# A nanobody against a Gemmatimonadota monooxygenase

A tryptophan on a loop marked the binding site of the target, an antibiotic biosynthesis monooxygenase from Gemmatimonadota. Every structure and outcome here was computed, and none was measured in a laboratory.

Target: MPRTLTMSRVRVRAGAEGDYLAAIRELAALHEARGRHLWVFRGAGRPGRFLECSESRDADTHRTVAPATDGERRLEARIRAVAEYEPEAWDLWEEVRSES

Starting nanobody: QVQLVESGGGSVQAGGSLRLSCAASGSTSSLRLYGWFRQAPGKEREGVAALITRNGDTYYADSVKGRFTVSLDNAKNTVYLQMNSLKPEDTALYYCAAATKIDPFLLSDLGYDYWGQGTQVTVSA

Predicted starting complex, target first:
């Protein structure tokens, strides 16, 4: 089954990038045990703008949500306090492998 | 200013199926996310399934994946939860919820702005 990706554009409040990056790094660590890999990219020349890329081995893994731990609930609150997610779709993208 | 009304709950034996409906009215064009939640007696409310209105993509709790399907009929502003292969542990009060914002926490009740009153689902052994 093909690798699956979602991408989300994020706006972070002025002065809150440190808080956002700390929270999102903790979230990425928690997701890794569930087969999700989260990368965060800064918008070049665009303060407060980030791209979150979440990858899973397949769509079934990507669309499955584990019960939130207390730690995840705290991260949720920290991220919501400082970040807004733009309305672009959480469309699923599937890897197209190079021919070998 | 969104109102959500659930229906379709009831009693069924294990292995059976039920389909829940959630009729949305009011300012429904502002909604970005629909979710289904459930709460069994003595337990915390838990997210079951979510649907993103813009593209129709769906997300499920691990405990129900492969058995439950969420869908949306935009013409009727109605969200459905098809529940198959029901188990006694699925017994709960089921809530429809909706949100005007979306973030990575699709099955967290803290992210939802509007809630229905709930419909009871009882699955006997």
């Amino acid at each position: 089954m093909p690798r699956t990706l979602t991408m989300s554009r994020v706006r972070v409040r002025a002065g809150a990038e440190g808080d956002y990056l700390a929270a999102i790094r903790e979230l990425a660590a928690l997701h890794e045990a569930r087969g999700r890999h989260l990368w965060v990219f800064r918008g070049a020349g665009r303060p407060g703008r980030f791209l979150e890329c979440s990858e899973s081995r397949d769509a079934d893994t990507h669309r499955t949500v584990a019960p939130a731990t207390d730690g995840e609930r705290r991260l949720e609150a920290r991220i919501r306090a400082v970040a807004e997610y733009e309305p672009e779709a959480w469309d699923l993208w599937e890897e197209v492998r190079s021919e070998s | 200013q969104v109102q959500l009304v659930e229906s379709g709950g009831g009693s069924v034996q294990a292995g059976g199926s039920l389909r829940l409906s959630c009729a949305a009215s009011g300012s429904t064009s502002s909604l970005r996310l629909y979710g289904w939640f459930r709460q069994a007696p003595g337990k915390e409310r838990e997210g079951v399934a979510a649907l993103i209105t813009r593209n129709g993509d769906t997300y499920y709790a691990d405990s129900v994946k492969g058995r439950f399907t969420v869908s949306l009929d935009n013409a009727k502003n109605t969200v459905y939860l098809q529940m198959n292969s029901l188990k006694p542990e699925d017994t709960a009060l089921y809530y429809c919820a909706a949100a005007t914002k979306i973030d990575p926490f699709l099955l967290s009740d803290l992210g939802y702005d509007y809630w229905g009153q709930g419909t009871q689902v009882t699955v006997s052994a």

Numbering is sequential along each chain. The nanobody's CDR2 met the target around Arg63 and Asp91, CDR3 lay against Glu76, Arg80 and Tyr85, and both touched Trp90. Each mutant was built from, and compared with, the best nanobody so far, called the reference.

## 1. Gly111→Arg

The Gly111→Arg mutant was predicted to bind far more weakly than the reference. This CDR3 glycine had grazed the target's Glu76 and Arg80. Arginine gave no reliable pose, perhaps because it brought bulk and positive charge near Arg80.

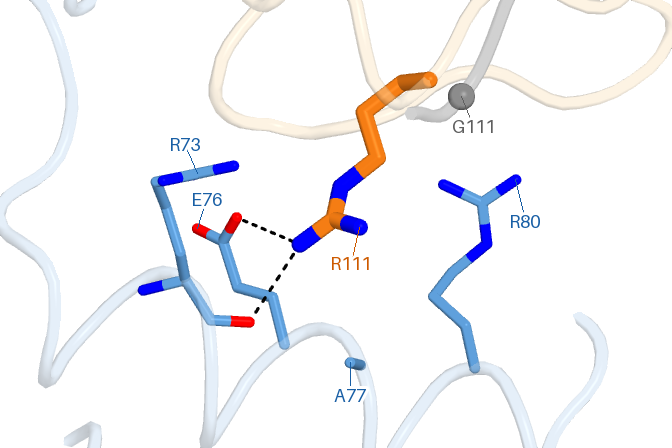
Gly111→Arg near target Glu76 and Arg80, with the old side chain gray, the new orange and the target's residues blue. Here and below, any dashes link polar atoms that lie close in one sampled model; the description keeps to bonds found in a majority of the models.

## 2. Phe105→Leu

Predicted affinity fell with Phe105→Leu in CDR3. The ring had rested against the target's Leu27, Glu76 and Ile79, whereas leucine made only glancing contacts in a different pose. The larger side chain probably anchored the loop on this partly hydrophobic patch.

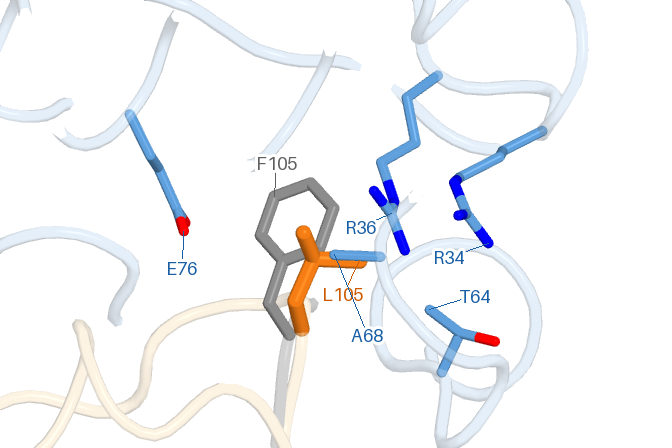
Phe105→Leu with target Arg34, Arg36 and Glu76, the old binder overlaid on the new pose.

## 3. Arg32→Ile

With Arg32→Ile in CDR1, the modelled complex seemed about as tightly bound. Arginine had leaned on the target's Pro87 and isoleucine found no lasting partner, so that contact appeared dispensable.

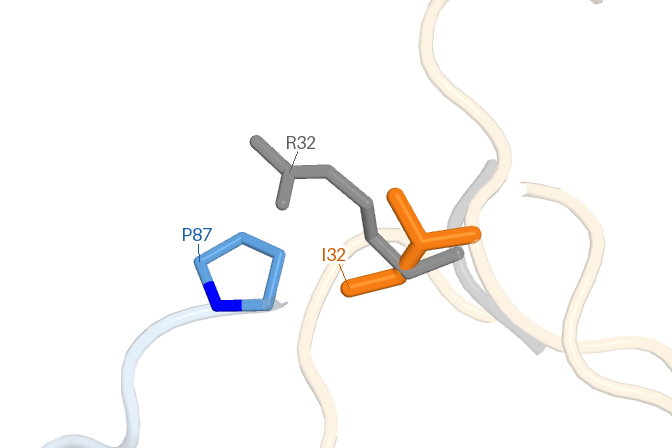
Arg32→Ile beside target Pro87.

## 4. Arg54→Lys

The Arg54→Lys mutant was a roughly equivalent binder by prediction. Lysine kept this CDR2 position's salt bridge to the target's Asp91 and packing against Glu88, adding a hydrogen bond to the Glu88 backbone. Either long cation apparently served.

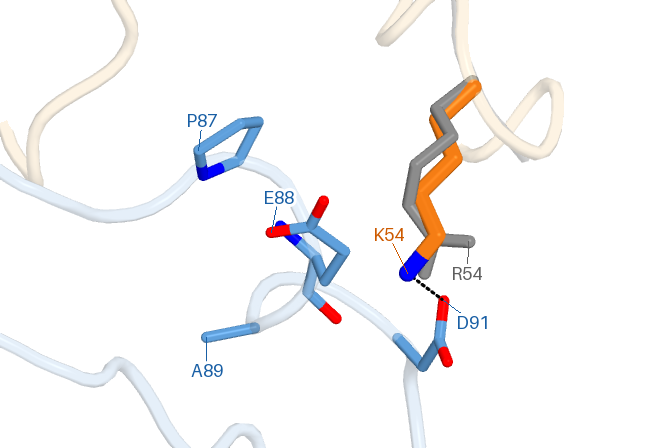
Arg54→Lys with target Glu88 and Asp91.

## 5. Tyr59→Ala

Computed affinity was essentially unaltered by Tyr59→Ala in CDR2. Tyrosine had covered the target's His62, Arg63 and Val65, while alanine reached only Arg63. In this reference the ring seemed to contribute little.

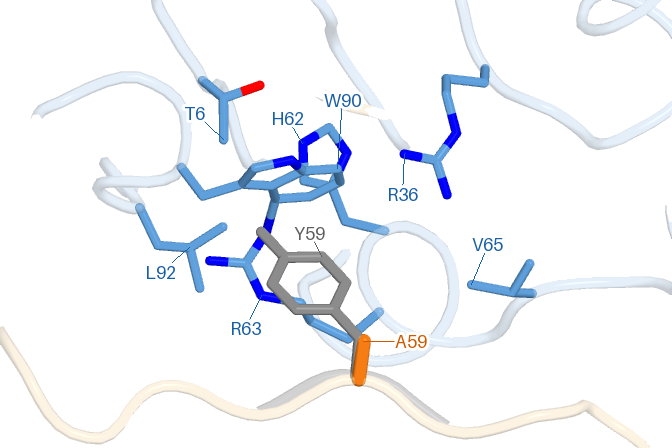
Tyr59→Ala near target His62, Arg63 and Val65.

## 6. Ala99→Arg

With Ala99→Arg in CDR3, the modelled complex seemed more tightly bound, and this became the reference. Alanine had made no stable contact, and arginine sat near the target's like-charged Arg80, which does not explain the gain. The effect may have been indirect, since the nanobody's Leu106 now met the target's Trp90.

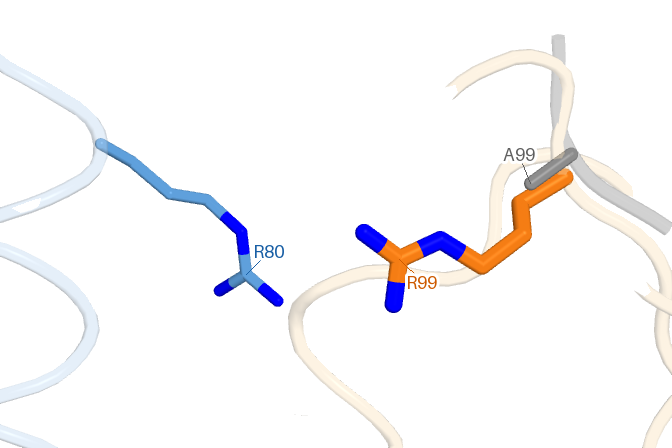
Ala99→Arg near target Arg80.

## 7. Asp103→Ser

The Asp103→Ser mutant was expected to bind about as well as the reference. This CDR3 position lost its salt bridge to the target's Arg80, packing on Tyr85 and backbone hydrogen bond to Trp90. A new salt bridge from nanobody Arg99 to target Glu76 may have compensated.

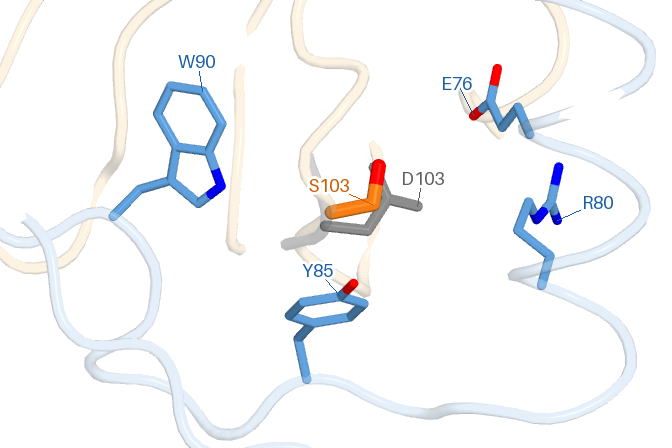
Asp103→Ser among target Arg80, Tyr85 and Trp90.

## 8. Tyr59→Leu, Pro104→Ile, Asp109→Ser

Predicted affinity held roughly level with Tyr59→Leu, Pro104→Ile and Asp109→Ser together. Leucine retained only the target's Arg63. In CDR3, isoleucine kept the target's Tyr85 but lost Trp90, and serine gave up a salt bridge to Arg73. The combined losses appeared tolerable.

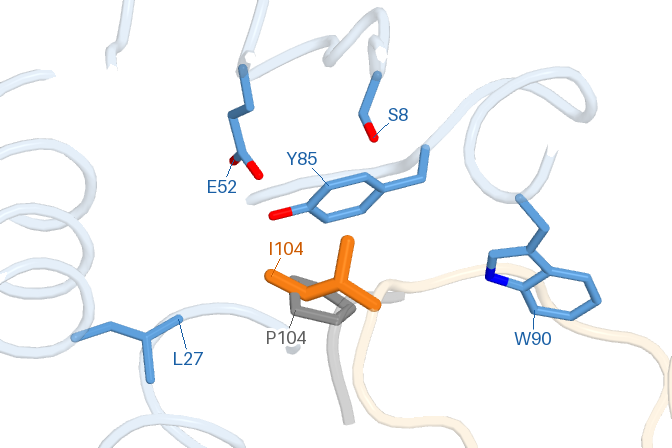
Pro104→Ile with target Tyr85 and Trp90.

## 9. Asn55→Gly, Asp103→Tyr, Gly111→Lys

With Asn55→Gly, Asp103→Tyr and Gly111→Lys, the modelled complex seemed looser. Glycine in CDR2 dropped a hydrogen bond to the target's Asp91. Tyrosine traded the salt bridge with target Arg80 for packing, and lysine lay against that same arginine. Charge repulsion may have contributed, but no replacement was isolated.

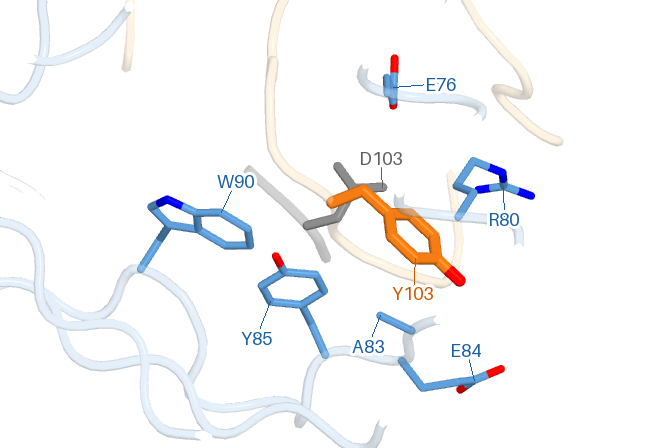
Asp103→Tyr among target Glu76, Arg80 and Tyr85.

## 10. Arg99→Ala, Pro104→Arg, Leu106→Gly

The mutant combining Arg99→Ala, Pro104→Arg and Leu106→Gly was predicted to bind far more weakly. Arg104 reached past proline's contacts to form salt bridges with the target's Glu52 and Glu76, while Ala99 and Gly106 made no stable contact. The pose shifted, and nanobody Tyr60 lost its backbone bond to target Val65. The new ion pairs apparently could not offset the disruption.

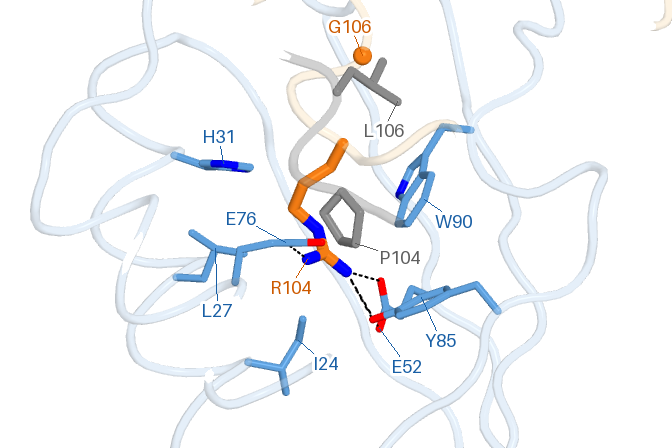
Pro104→Arg and Leu106→Gly near target Glu52, Glu76 and Trp90.

## 11. Asp57→Glu, Arg99→Ala, Pro104→His

Predicted affinity improved with Asp57→Glu, Arg99→Ala and Pro104→His, and all three entered the reference. Glu57 in CDR2 kept the salt bridge to the target's Arg63 and added packing on Leu92, while Ala99 removed a cation near Arg80. His104 retained proline's target partners, Tyr85 and Trp90, reached Leu27 and Leu38, and hydrogen-bonded to Glu52 and Tyr85. A polar ring plausibly suited this mixed pocket, though the gain belonged to the combination.

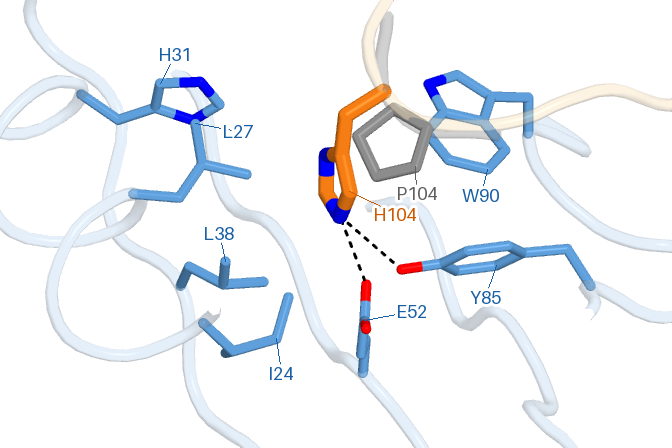
Pro104→His among target Leu27, Glu52, Tyr85 and Trp90.

## 12. Leu110→Trp

With Leu110→Trp in CDR3, the modelled complex seemed more loosely bound. Tryptophan kept leucine's contact with the target's Glu76 and added Arg73. Its bulk may have nudged the loop, for nanobody Asp103 approached the like-charged Glu76 and His104 left target Leu38.

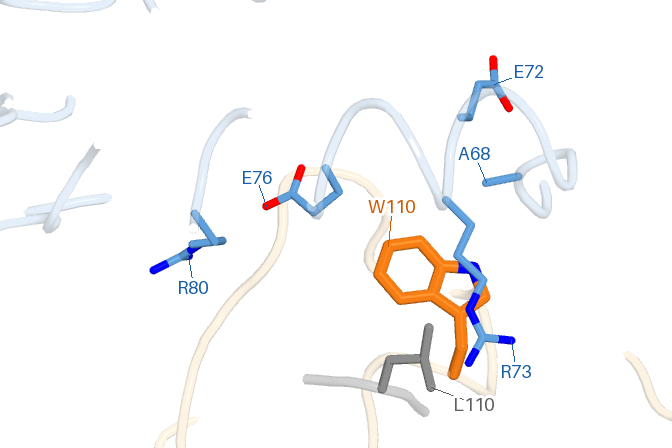
Leu110→Trp beside target Arg73 and Glu76.

## 13. Glu57→Asp, His104→Ile, Asp109→Ser

The mutant carrying Glu57→Asp, His104→Ile and Asp109→Ser was computed to be a far weaker binder. Aspartate lost the target's Leu92, and serine a faint contact with Arg73. Isoleucine still touched the target's Leu27 and Tyr85, but lost Leu38, Trp90 and histidine's hydrogen bonds, plausibly the costliest change.

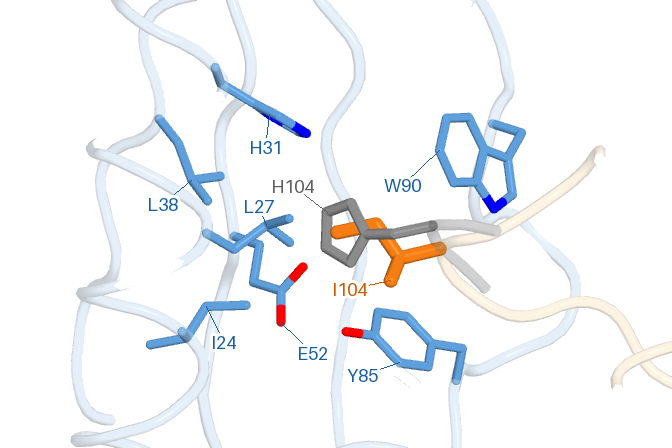
His104→Ile among target Leu27, Glu52, Tyr85 and Trp90.

## 14. Thr58→Trp

Predicted affinity rose with Thr58→Trp in CDR2, which joined the reference. Threonine had only brushed the target's Arg63, whereas tryptophan hydrogen-bonded to it through its own backbone. Nanobody Tyr60 also settled against target Arg63 and Thr64, suggesting a better-seated strand rather than direct gripping by the indole.

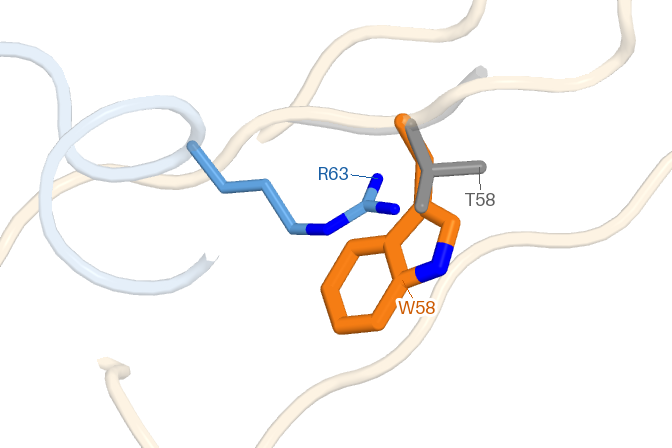
Thr58→Trp beside target Arg63.

## 15. Glu57→Asp

With Glu57→Asp alone, the modelled complex seemed about as tight. The shorter acid lost the target's Leu92 but kept the salt bridge to Arg63. Its length thus appeared unimportant, pointing further to position 104 in mutants 11 and 13.

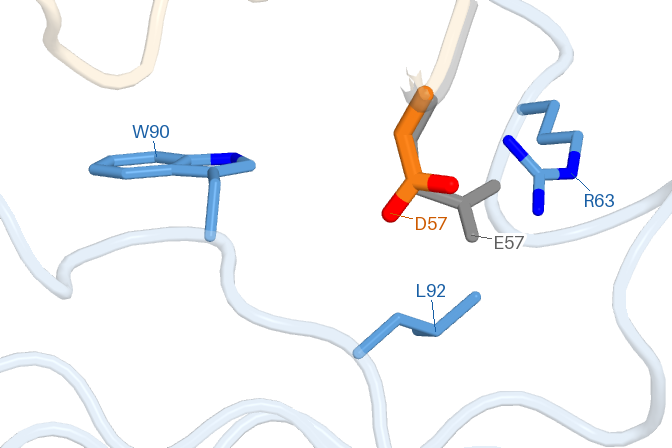
Glu57→Asp with target Arg63 and Leu92.

## 16. Arg54→His, Trp58→Glu, Gly111→Tyr

The mutant with Arg54→His, Trp58→Glu and Gly111→Tyr was predicted to bind far more weakly. Histidine forfeited the salt bridge to the target's Asp91. Glutamate kept the backbone bond to target Arg63, but nanobody Tyr60 lost its packing there. Tyr111 pressed against the target's helix from Arg73 to Arg80, and nanobody Asp103 lost its bridge to Arg80. Any of these could have contributed.

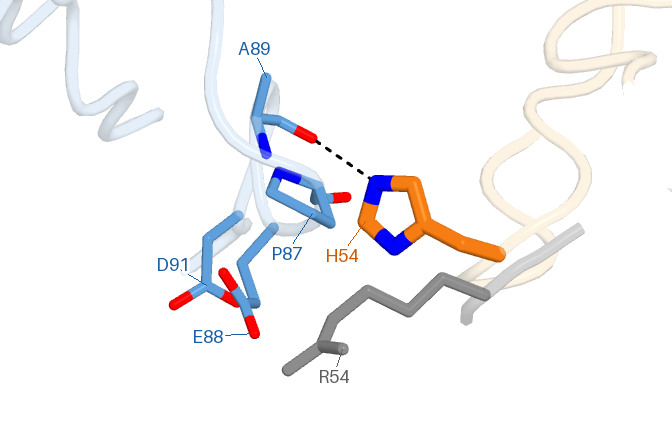
Arg54→His near target Glu88, Ala89 and Asp91.

## 17. Ile52→Lys

Computed affinity declined with Ile52→Lys in CDR2. Lysine gained a salt bridge to the target's Asp91 and a hydrogen bond to the Ala89 backbone, but abandoned isoleucine's packing on Trp90. Nonpolar cover for the indole was probably worth more.

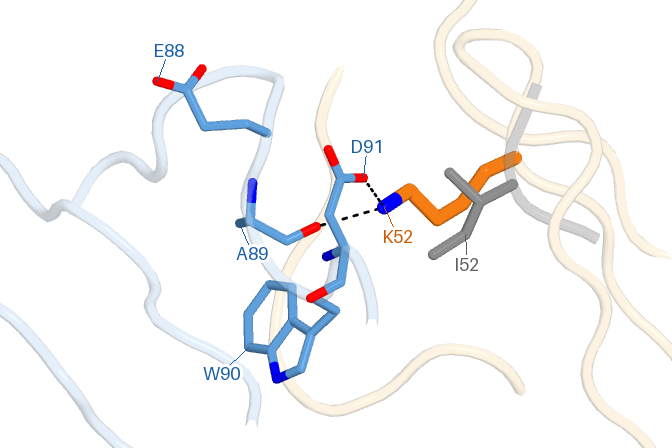
Ile52→Lys with target Ala89, Trp90 and Asp91.

## 18. Tyr59→Gly

With Tyr59→Gly, the modelled complex seemed far looser. Tyrosine's hydrogen bond to the target's His62 and packing on His62 and Arg63 disappeared, as did nanobody Trp58's backbone bond to Arg63. Since alanine had been tolerated in an earlier reference, glycine's flexibility may have unsettled the strand.

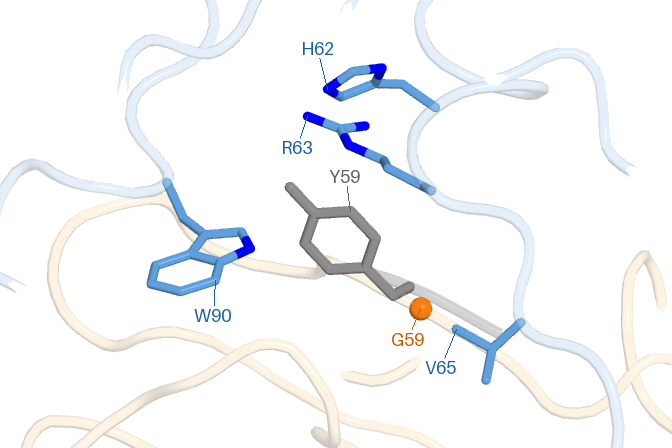
Tyr59→Gly near target His62, Arg63 and Val65.

## 19. Tyr59→Asn

The Tyr59→Asn mutant was a weaker binder by prediction. Asparagine touched the target's Arg63 and hydrogen-bonded to the His62 backbone, yet nanobody Trp58 again lost its backbone bond. Asparagine, like glycine, favors strands poorly, though the ring may also have mattered more in this reference.

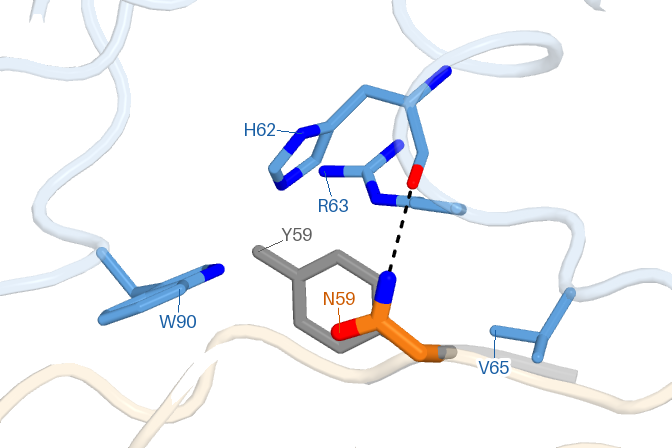
Tyr59→Asn near target His62 and Arg63.

## What the target favored

The best design was mutant 14, predicted to bind far more strongly than the start, with a confidently modelled interface. It carried Asp57→Glu, Thr58→Trp and Pro104→His.

Final nanobody: QVQLVESGGGSVQAGGSLRLSCAASGSTSSLRLYGWFRQAPGKEREGVAALITRNGEWYYADSVKGRFTVSLDNAKNTVYLQMNSLKPEDTALYYCAAATKIDHFLLSDLGYDYWGQGTQVTVSA

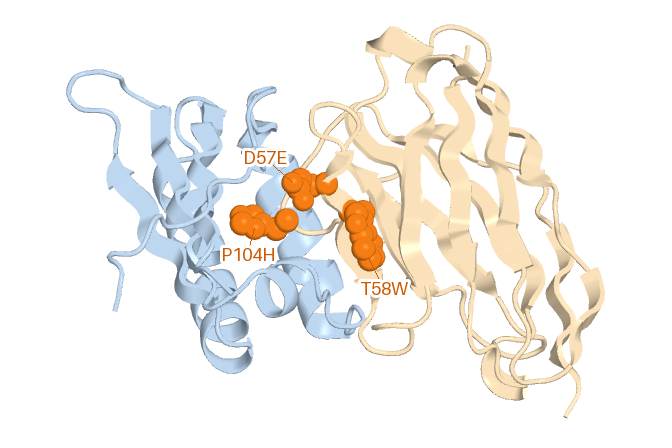
The final complex, with the target pale blue, the nanobody pale orange and side chains differing from the start as orange spheres.

In CDR3, the predictions favored histidine at 104, combining ring packing with hydrogen bonds to the target's Glu52 and Tyr85, and phenylalanine at 105 against the target's Leu27 and Ile79. In CDR2, they favored nonpolar isoleucine at 52 on the target's Trp90, a long cation at 54 for Asp91 and either acid at 57 for Arg63. Tryptophan at 58 and tyrosine at 59 suited the strand running beside the target's Arg63 to Val65.

The predictions disfavored glycine or asparagine at nanobody position 59, tryptophan at 110, and large residues at 111, although only arginine was tested alone there. They also argued against buying new salt bridges at the expense of nonpolar packing on the target's Trp90.